Side-chain replacements in a minibinder for a bacterial ferredoxin domain

The starting design, a 64-residue minibinder, lay against a bacterial (2Fe-2S) ferredoxin domain-containing protein. Its short opening strand paired with a target strand, while two helices, joined by an acidic loop, covered the neighboring surface. All structures and changes in binding were computed, not measured.

Target: MALFGFGKSKDQNSLEGLEESELPVSDKMIWICEKCGFKLAQDETDNLTRRLQKAIKGIVSDKKRKREVRAMVTSCMNVCPPGKIAASIVDLKSGSARFIEFEYKGDIDKTAEKLYELL

Starting design: QRIYEVDLSEMRDFYRRFLKALAEYFKNNGDGDDDDDDDDKEFYRVAEAFLQQLVRLARRQYGL

Backbone model:
């Protein structure tokens, strides 16, 4: 499988050759840390991070970008900043990533909207 | 809030494995099914390792 820094990346990395149509996501993926959600909400049956992920999926669907953007959760980023939530964004077109620490201020939809601004 | 930029060319092998796993994951949901009850545990394992390395690189690059 090609690295793309993906096959059709404009900057063309060493594993170019993979068509964009062969990937489930053409633009960006975001992972939100599940452990951070447990720390903030301490609700083991309704994890804050999963609620955020679902809210972002809703925005992605409403914007008709399901083939461009995917939101995920992960349990294991080995960093949980106090009072914040860790996330990572991979830009599949450029082969770059961002590591993010953000605050949850009690509003799922508003937080999801702010995260979507980065996608 | 803080945002740290990470150049994936600095972790090329991890990114390569991630992209391969992502392409294989897609074969299970070729029509955009985003239900997370599929049993592609290999993708989740590879993605987790990739994300852990991404965080390690960010900490090294920014002195965190």
């Amino acid at each position: 499988m090609a690295l793309f820094g993906f096959g059709k990346s404009k900057d063309q990395n060493s594993l170019e050759g993979l068509e964009e149509s062969e990937l489930p996501v053409s633009d960006k993926m975001i992972w939100i840390c599940e452990k951070c959600g447990f720390k903030l909400a301490q609700d083991e049956t309704d994890n804050l991070t999963r609620r955020l992920q679902k809210a972002i999926k809703g925005i992605v669907s409403d914007k008709k970008r399901k083939r461009e953007v995917r939101a995920m959760v992960t349990s294991c980023m080995n960093v949980c900043p106090p009072g914040k939530i860790a996330a990572s964004i991979v830009d599949l077109k450029s082969g770059s990533a961002r590591f993010i620490e953000f605050e949850y201020k009690g509003d799922i939809d508003k937080t999801a909207e702010k995260l979507y601004e980065l996608l | 809030q803080r945002i740290y930029e990470v150049d994936l060319s600095e972790m090329r092998d991890f990114y390569r494995r991630f992209l391969k796993a992502l392409a294989e994951y897609f074969k299970n949901n070729g029509d955009g099914d985003d239900d997370d009850d599929d049993d592609d545990k290999e993708f989740y394992r590879v993605a987790e390792a990739f994300l852990q390395q991404l965080v390690r690189l960010a900490r090294r690059q920014y002195g965190l």

Each mutant was compared with the parent, the best design up to that point, and its replacements were kept only where stated.

The first mutant combined L54N and R59K in the binder's second helix. Leu54 had packed against the target's Ala97, and Arg59 had grazed its Asn78. Predicted affinity turned out lower. Lys59 hydrogen-bonded to the Asn78 backbone, but Asn54 only brushed the target's Ser88 and Ala97, suggesting a cost in nonpolar packing.

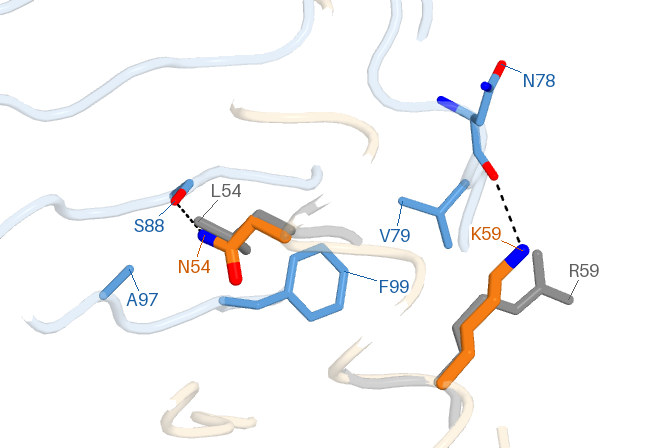
L54N and R59K near the target's Asn78, Ser88 and Ala97, with old side chains gray, new ones orange and target residues blue. Only one of the repeated predictions is pictured each time, with dashes for its possible hydrogen bonds; the text follows the consensus of the predictions, so the two can differ.

V6I and D39L came next. Val6 had packed on the target's Ala97 and shared a backbone hydrogen bond with it, while Asp39 had no lasting partner. This binder was predicted to hold the target more tightly, and it became the parent. Ile6 kept both interactions and Leu39 made none. The binder's Phe43, Tyr44 and Ala47 gained contact with the target's Trp31, but they had also done so in the previous mutant, so the contacts left the gain unexplained.

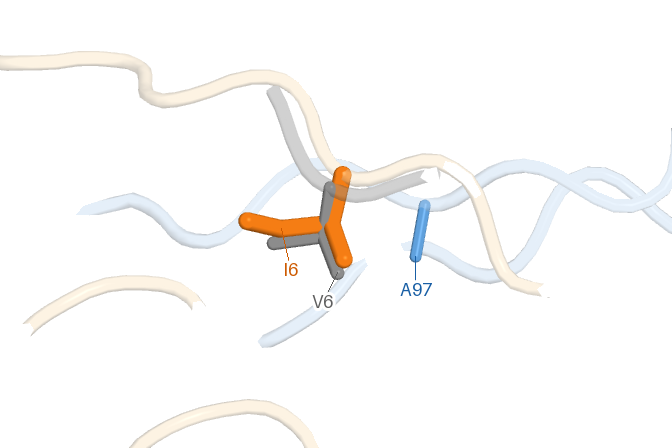
V6I beside the target's Ala97.

Y15F and Y25V altered the first helix, where Tyr15 had rested on the target's Gly95 and Tyr25 had skimmed its Arg70. The modelled mutant performed on a par with the parent. Phe15 retained Gly95 and added the target's Leu92, while Val25 made no steady contact. Neither hydroxyl seemed essential.

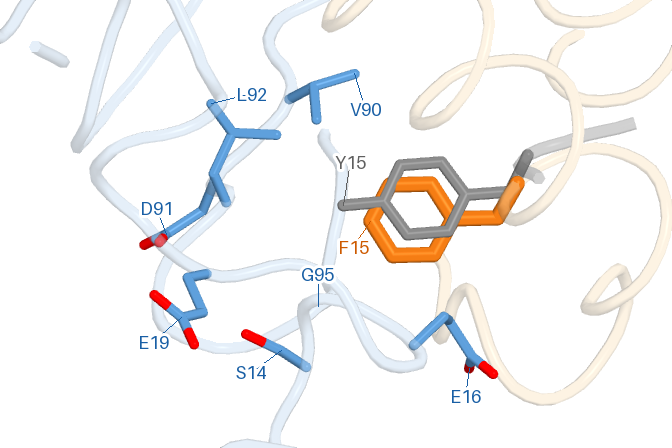
Y15F near the target's Leu92 and Gly95.

L8K and L54R replaced leucines that lay against the target's Gly95 to Ala97 and its Ser88 and Ala97, respectively. Swapping them in left a much weaker predicted binder, with no reliable bound arrangement. Charges at these packed sites probably lost water without finding compensating partners.

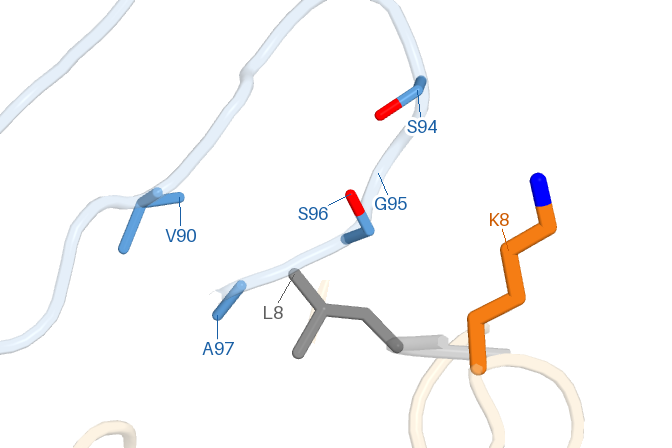
L8K beside the target's Gly95, Ser96 and Ala97.

L51V accompanied L54F. Leu51 had packed on the target's Trp31 and Thr74, and Leu54 on its Ser88 and Ala97. Computed affinity fell sharply. Phe54 reached further, to the target's Arg98 and Phe99, but Val51 lost both of the leucine's partners. Shape evidently mattered as well as hydrophobicity.

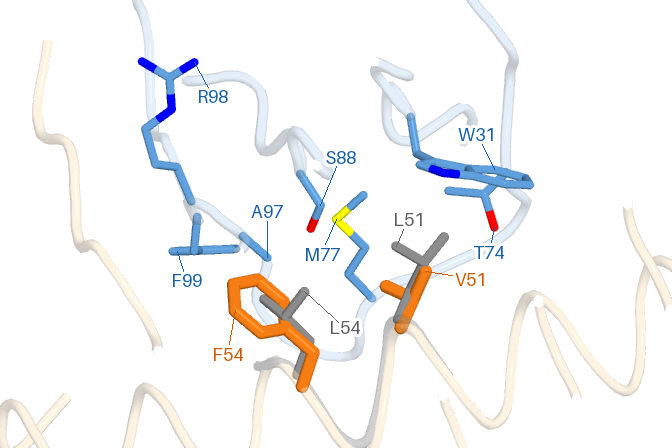
L51V and L54F among the target's Trp31, Thr74, Ala97 and Phe99.

I6D and R12V changed the isoleucine on the target's Ala97 and an arginine with no steady contact. The mutant was expected to bind far less tightly, and no trustworthy complex emerged. A carboxylate against the alanine's methyl group was the likelier culprit, though the replacements were not separated.

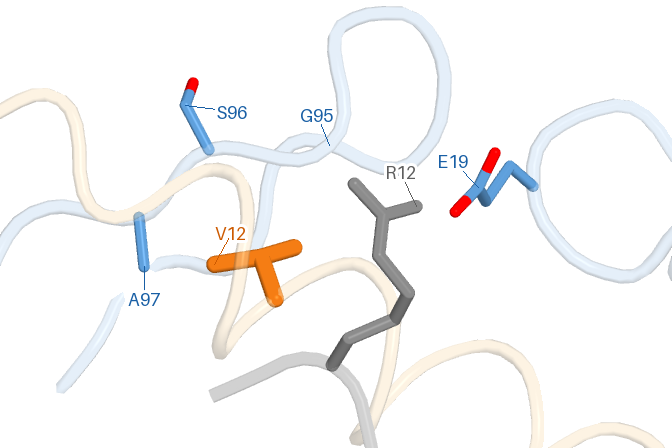
R12V, laid onto the parent's pose, near the target's Glu19 and Gly95 to Ala97.

In the mutant with R16Y and D33N, Arg16 had lacked a lasting partner, whereas Asp33 had formed a salt bridge with the target's Lys66. This form was predicted to match the parent. Tyr16 packed on the target's Leu15 and hydrogen-bonded to its Glu16 backbone, while Asn33 disengaged. Gain and loss may have cancelled, or both were minor.

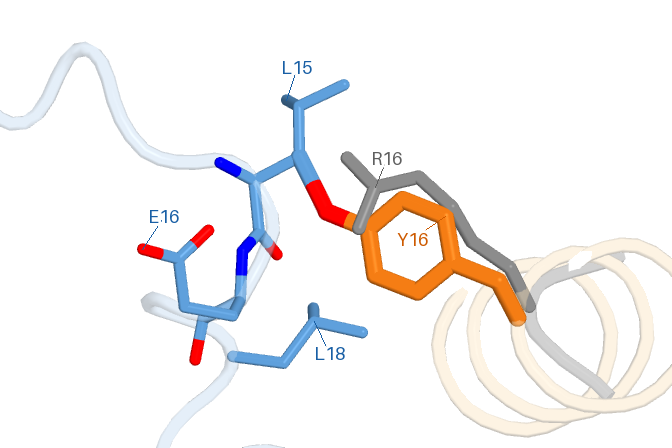
R16Y beside the target's Leu15 and Glu16.

R2Y was paired with A23I. Arg2 had bonded through its backbone to the target's Glu101, close to the like charge of its Lys84, and Ala23 had just reached its Leu23. The swap left an equally good predicted binder. Tyr2 kept the bond and packed on Lys84, and Ile23 met the target's Leu18 and Leu23. Relieving the apparent repulsion brought no visible benefit.

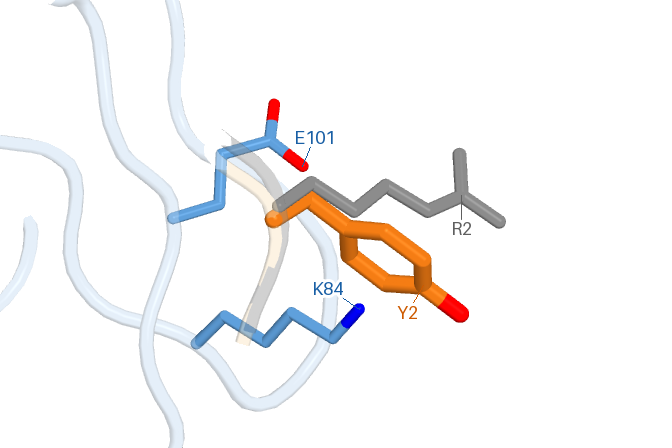
R2Y beside the target's Lys84 and Glu101.

Y4V and F50W resized two aromatic residues. Tyr4 had paired with and packed on the target's Phe99, and Phe50 had sat on its Val90. Predicted affinity was far lower, and the binder could not be placed with confidence. Valine may have covered too little of Phe99, or tryptophan may have crowded Val90.

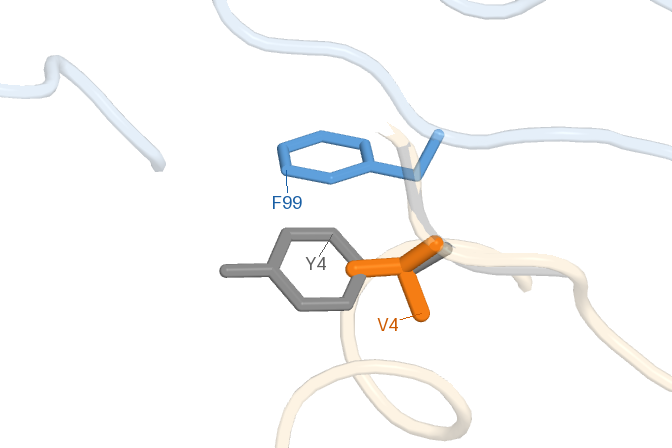
Y4V beside the target's Phe99.

Q1E and Y4L changed the glutamine lying on the target's Phe102 and the tyrosine on its Phe99. This binder was modelled to bind less tightly. Glu1 traded its packing for a backbone bond to the target's Glu101, while Leu4 kept both interactions with Phe99. An aromatic ring may have suited Phe99 better, although Glu1 could have shared the blame.

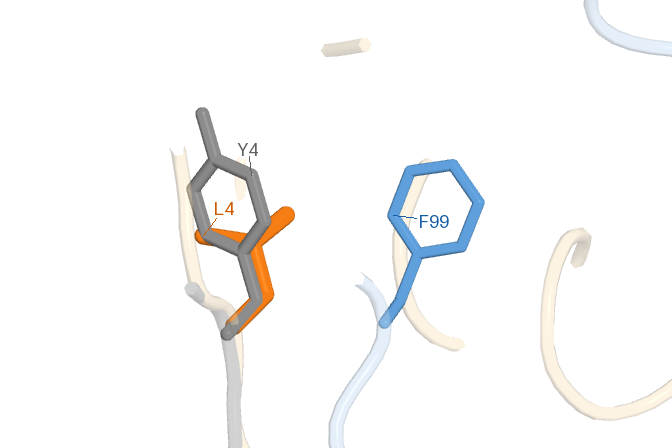
Y4L beside the target's Phe99.

D33E and Q52R followed. Asp33 had paired with the target's Lys66, and Gln52 had hydrogen-bonded to its Cys76 backbone while touching Met77 and Asn78. The computed performance was level with the parent's. Glu33 only grazed Lys66, and Arg52 kept the packing without the bond, so both polar links appeared dispensable.

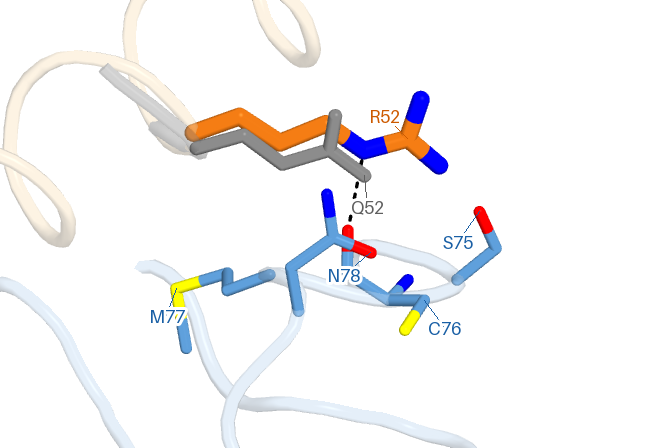
Q52R beside the target's Cys76, Met77 and Asn78.

E5N came with R59H. Glu5 had leaned on the target's Arg98, and Arg59 had bonded to its Asn78 backbone and packed on Val79. The exchange left predicted binding about as strong as before. Asn5 scarcely reached Arg98, and His59 retained only Val79, suggesting that the lost interactions had contributed little.

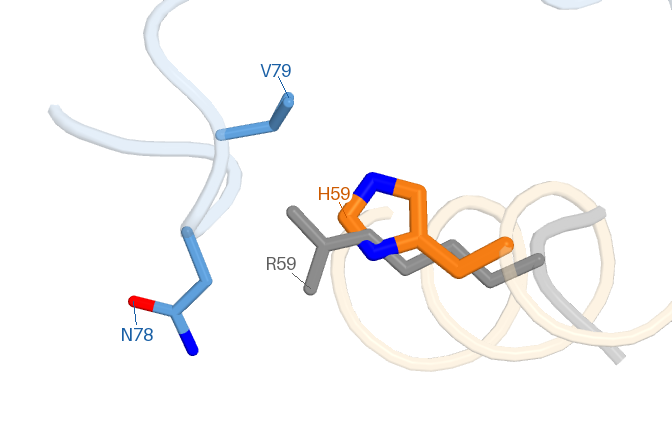
R59H beside the target's Asn78 and Val79.

D7K and L51K introduced lysines where Asp7 had brushed the target's Gly95 and Leu51 had covered its Trp31 and Thr74. Modelled affinity dropped steeply. Lys7 still only brushed Gly95, but Lys51 turned to the target's Cys76 and Met77, and the binder's Phe43 and Tyr44 also left Trp31. A new hydrogen bond to the Cys76 backbone apparently could not repay the lost packing.

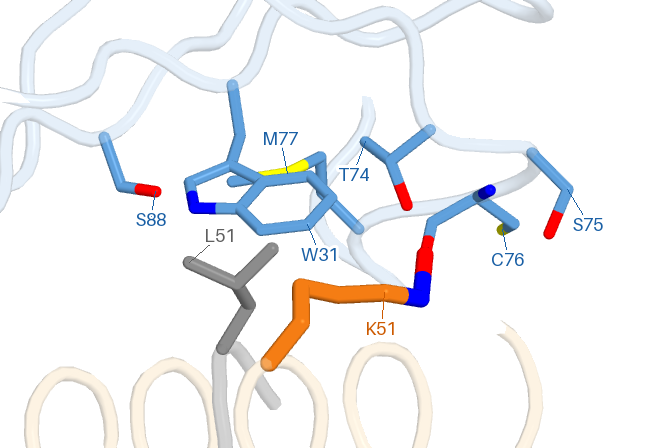
L51K among the target's Trp31, Thr74, Cys76 and Met77.

L8T and L19F replaced leucines lying on the target's Gly95 to Ala97 and on its Leu18, respectively. The mutant was expected to bind about as tightly as the parent. Thr8 hydrogen-bonded to the target's Asn13 and Gly95, and Phe19 packed on its Leu15 and Leu92. Position 8 thus seemed able to accept a small polar residue, at least alongside Phe19.

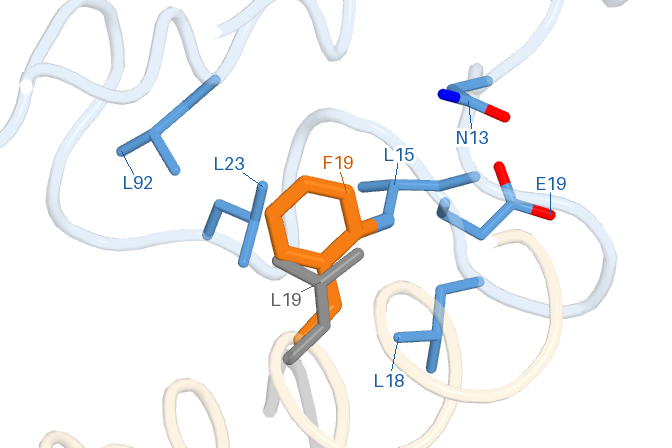
L19F near the target's Leu15, Leu18 and Leu92.

E48K was combined with L54P. Glu48 had hydrogen-bonded to the target's Ser75 and Cys76, and Leu54 had packed on its Ser88 and Ala97. This form fared far worse in prediction and had no dependable pose. Proline, lacking a backbone amide hydrogen, probably disrupted the helix, though the charge reversal may have contributed.

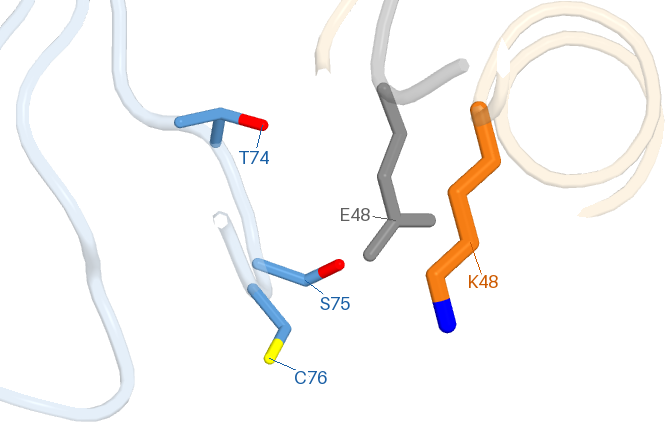
E48K near the target's Thr74, Ser75 and Cys76.

F18I and L51Y changed two residues that had both rested on the target's Trp31. The result was a much weaker predicted binder. Ile18 shifted to the target's Met29, while Tyr51 kept Trp31 and Thr74 and added Ser88. The binder's Phe43 and Tyr44 lost Trp31, perhaps because the larger ring disturbed the helix's seating.

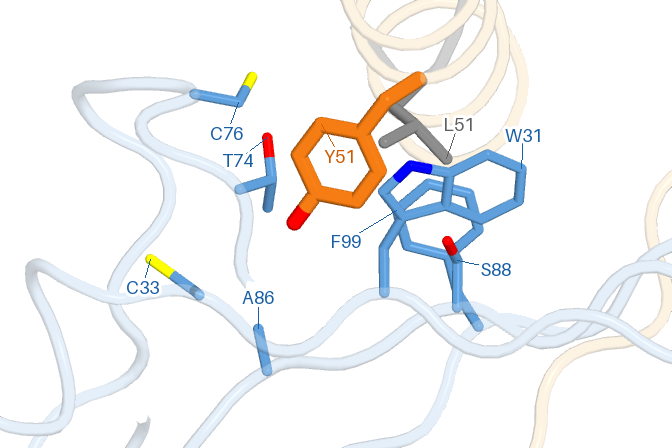
L51Y among the target's Trp31, Thr74 and Ser88.

G32S and E48S placed serines where Gly32 had skimmed the target's Arg70 and Glu48 had bonded to its Ser75 and Cys76. Computed affinity was essentially unchanged. Ser48 lost those bonds, while the Ser32 backbone and the binder's Asp35 engaged Arg70. The glutamate's bonds were seemingly minor or easily offset.

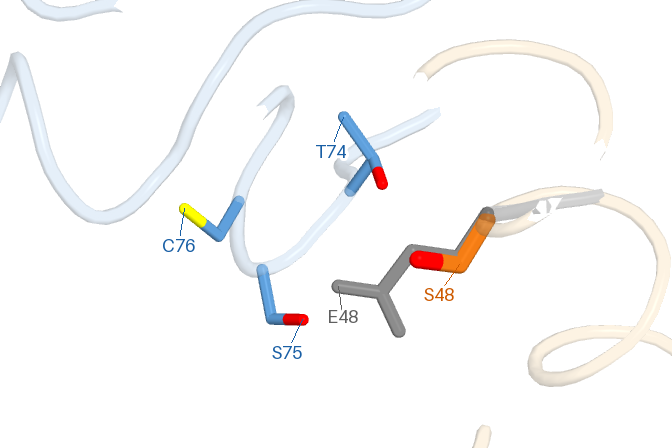
E48S near the target's Thr74, Ser75 and Cys76.

F26Y and D31P altered the end of the first helix and the loop beyond it. Phe26 had packed on the target's Pro24 and Arg70, and Asp31 had grazed Arg70. This binder was predicted to bind more tightly, and both replacements were kept. Tyr26 lay along the target's Glu22, Leu23 and Pro24, and Pro31 met its Arg67. Broader ring contact or a stiffer loop could have been responsible.

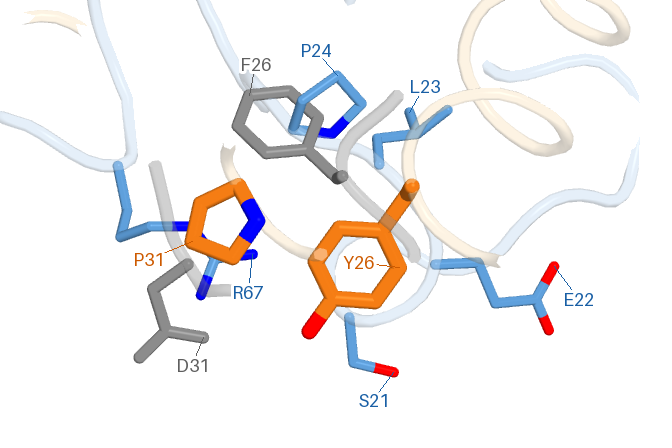
F26Y and D31P near the target's Glu22, Leu23, Pro24 and Arg67, with the old binder laid onto the new pose.

That mutant, carrying V6I, D39L, F26Y and D31P, was the best overall. It had a confidently modelled interface and was predicted to bind far better than the starting design.

Final design: QRIYEIDLSEMRDFYRRFLKALAEYYKNNGPGDDDDDDLDKEFYRVAEAFLQQLVRLARRQYGL

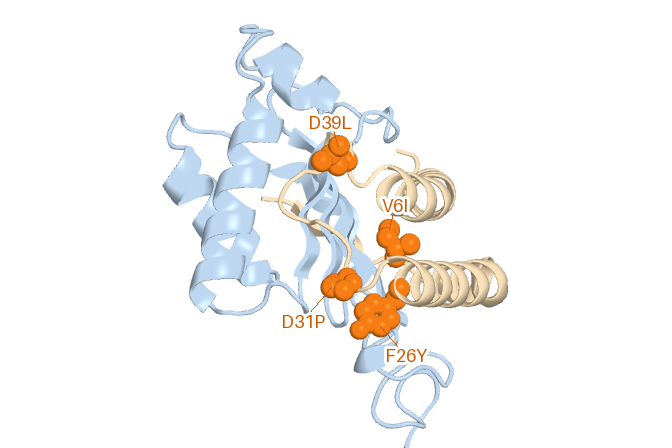
The final complex, with the target pale blue, the binder pale orange and side chains that differ from the start as orange spheres.

The predictions favored a binder strand paired with the target's Ala97, Phe99 and Glu101, with tyrosine at binder position 4 and a branched nonpolar residue at 6. In the second helix they favored Leu51 on the target's Trp31 and Thr74 and Leu54 on its Ala97, within a nonpolar face that included Phe43, Ala47 and Phe50. Every mutant altering either leucine lost predicted affinity, although each also carried another replacement. The binder's Tyr26 and Pro31 were favored as a pair, and its acidic loop faced the target's Lys57, Lys66 and Arg70.

Polar contacts at binder positions 33, 48, 52 and 59 appeared negotiable, and extra peripheral contacts seldom helped. The predictions argued against charge at the packed positions 6, 8, 51 and 54, proline within the second helix, and resizing the side chains at the center of that helix's nonpolar face.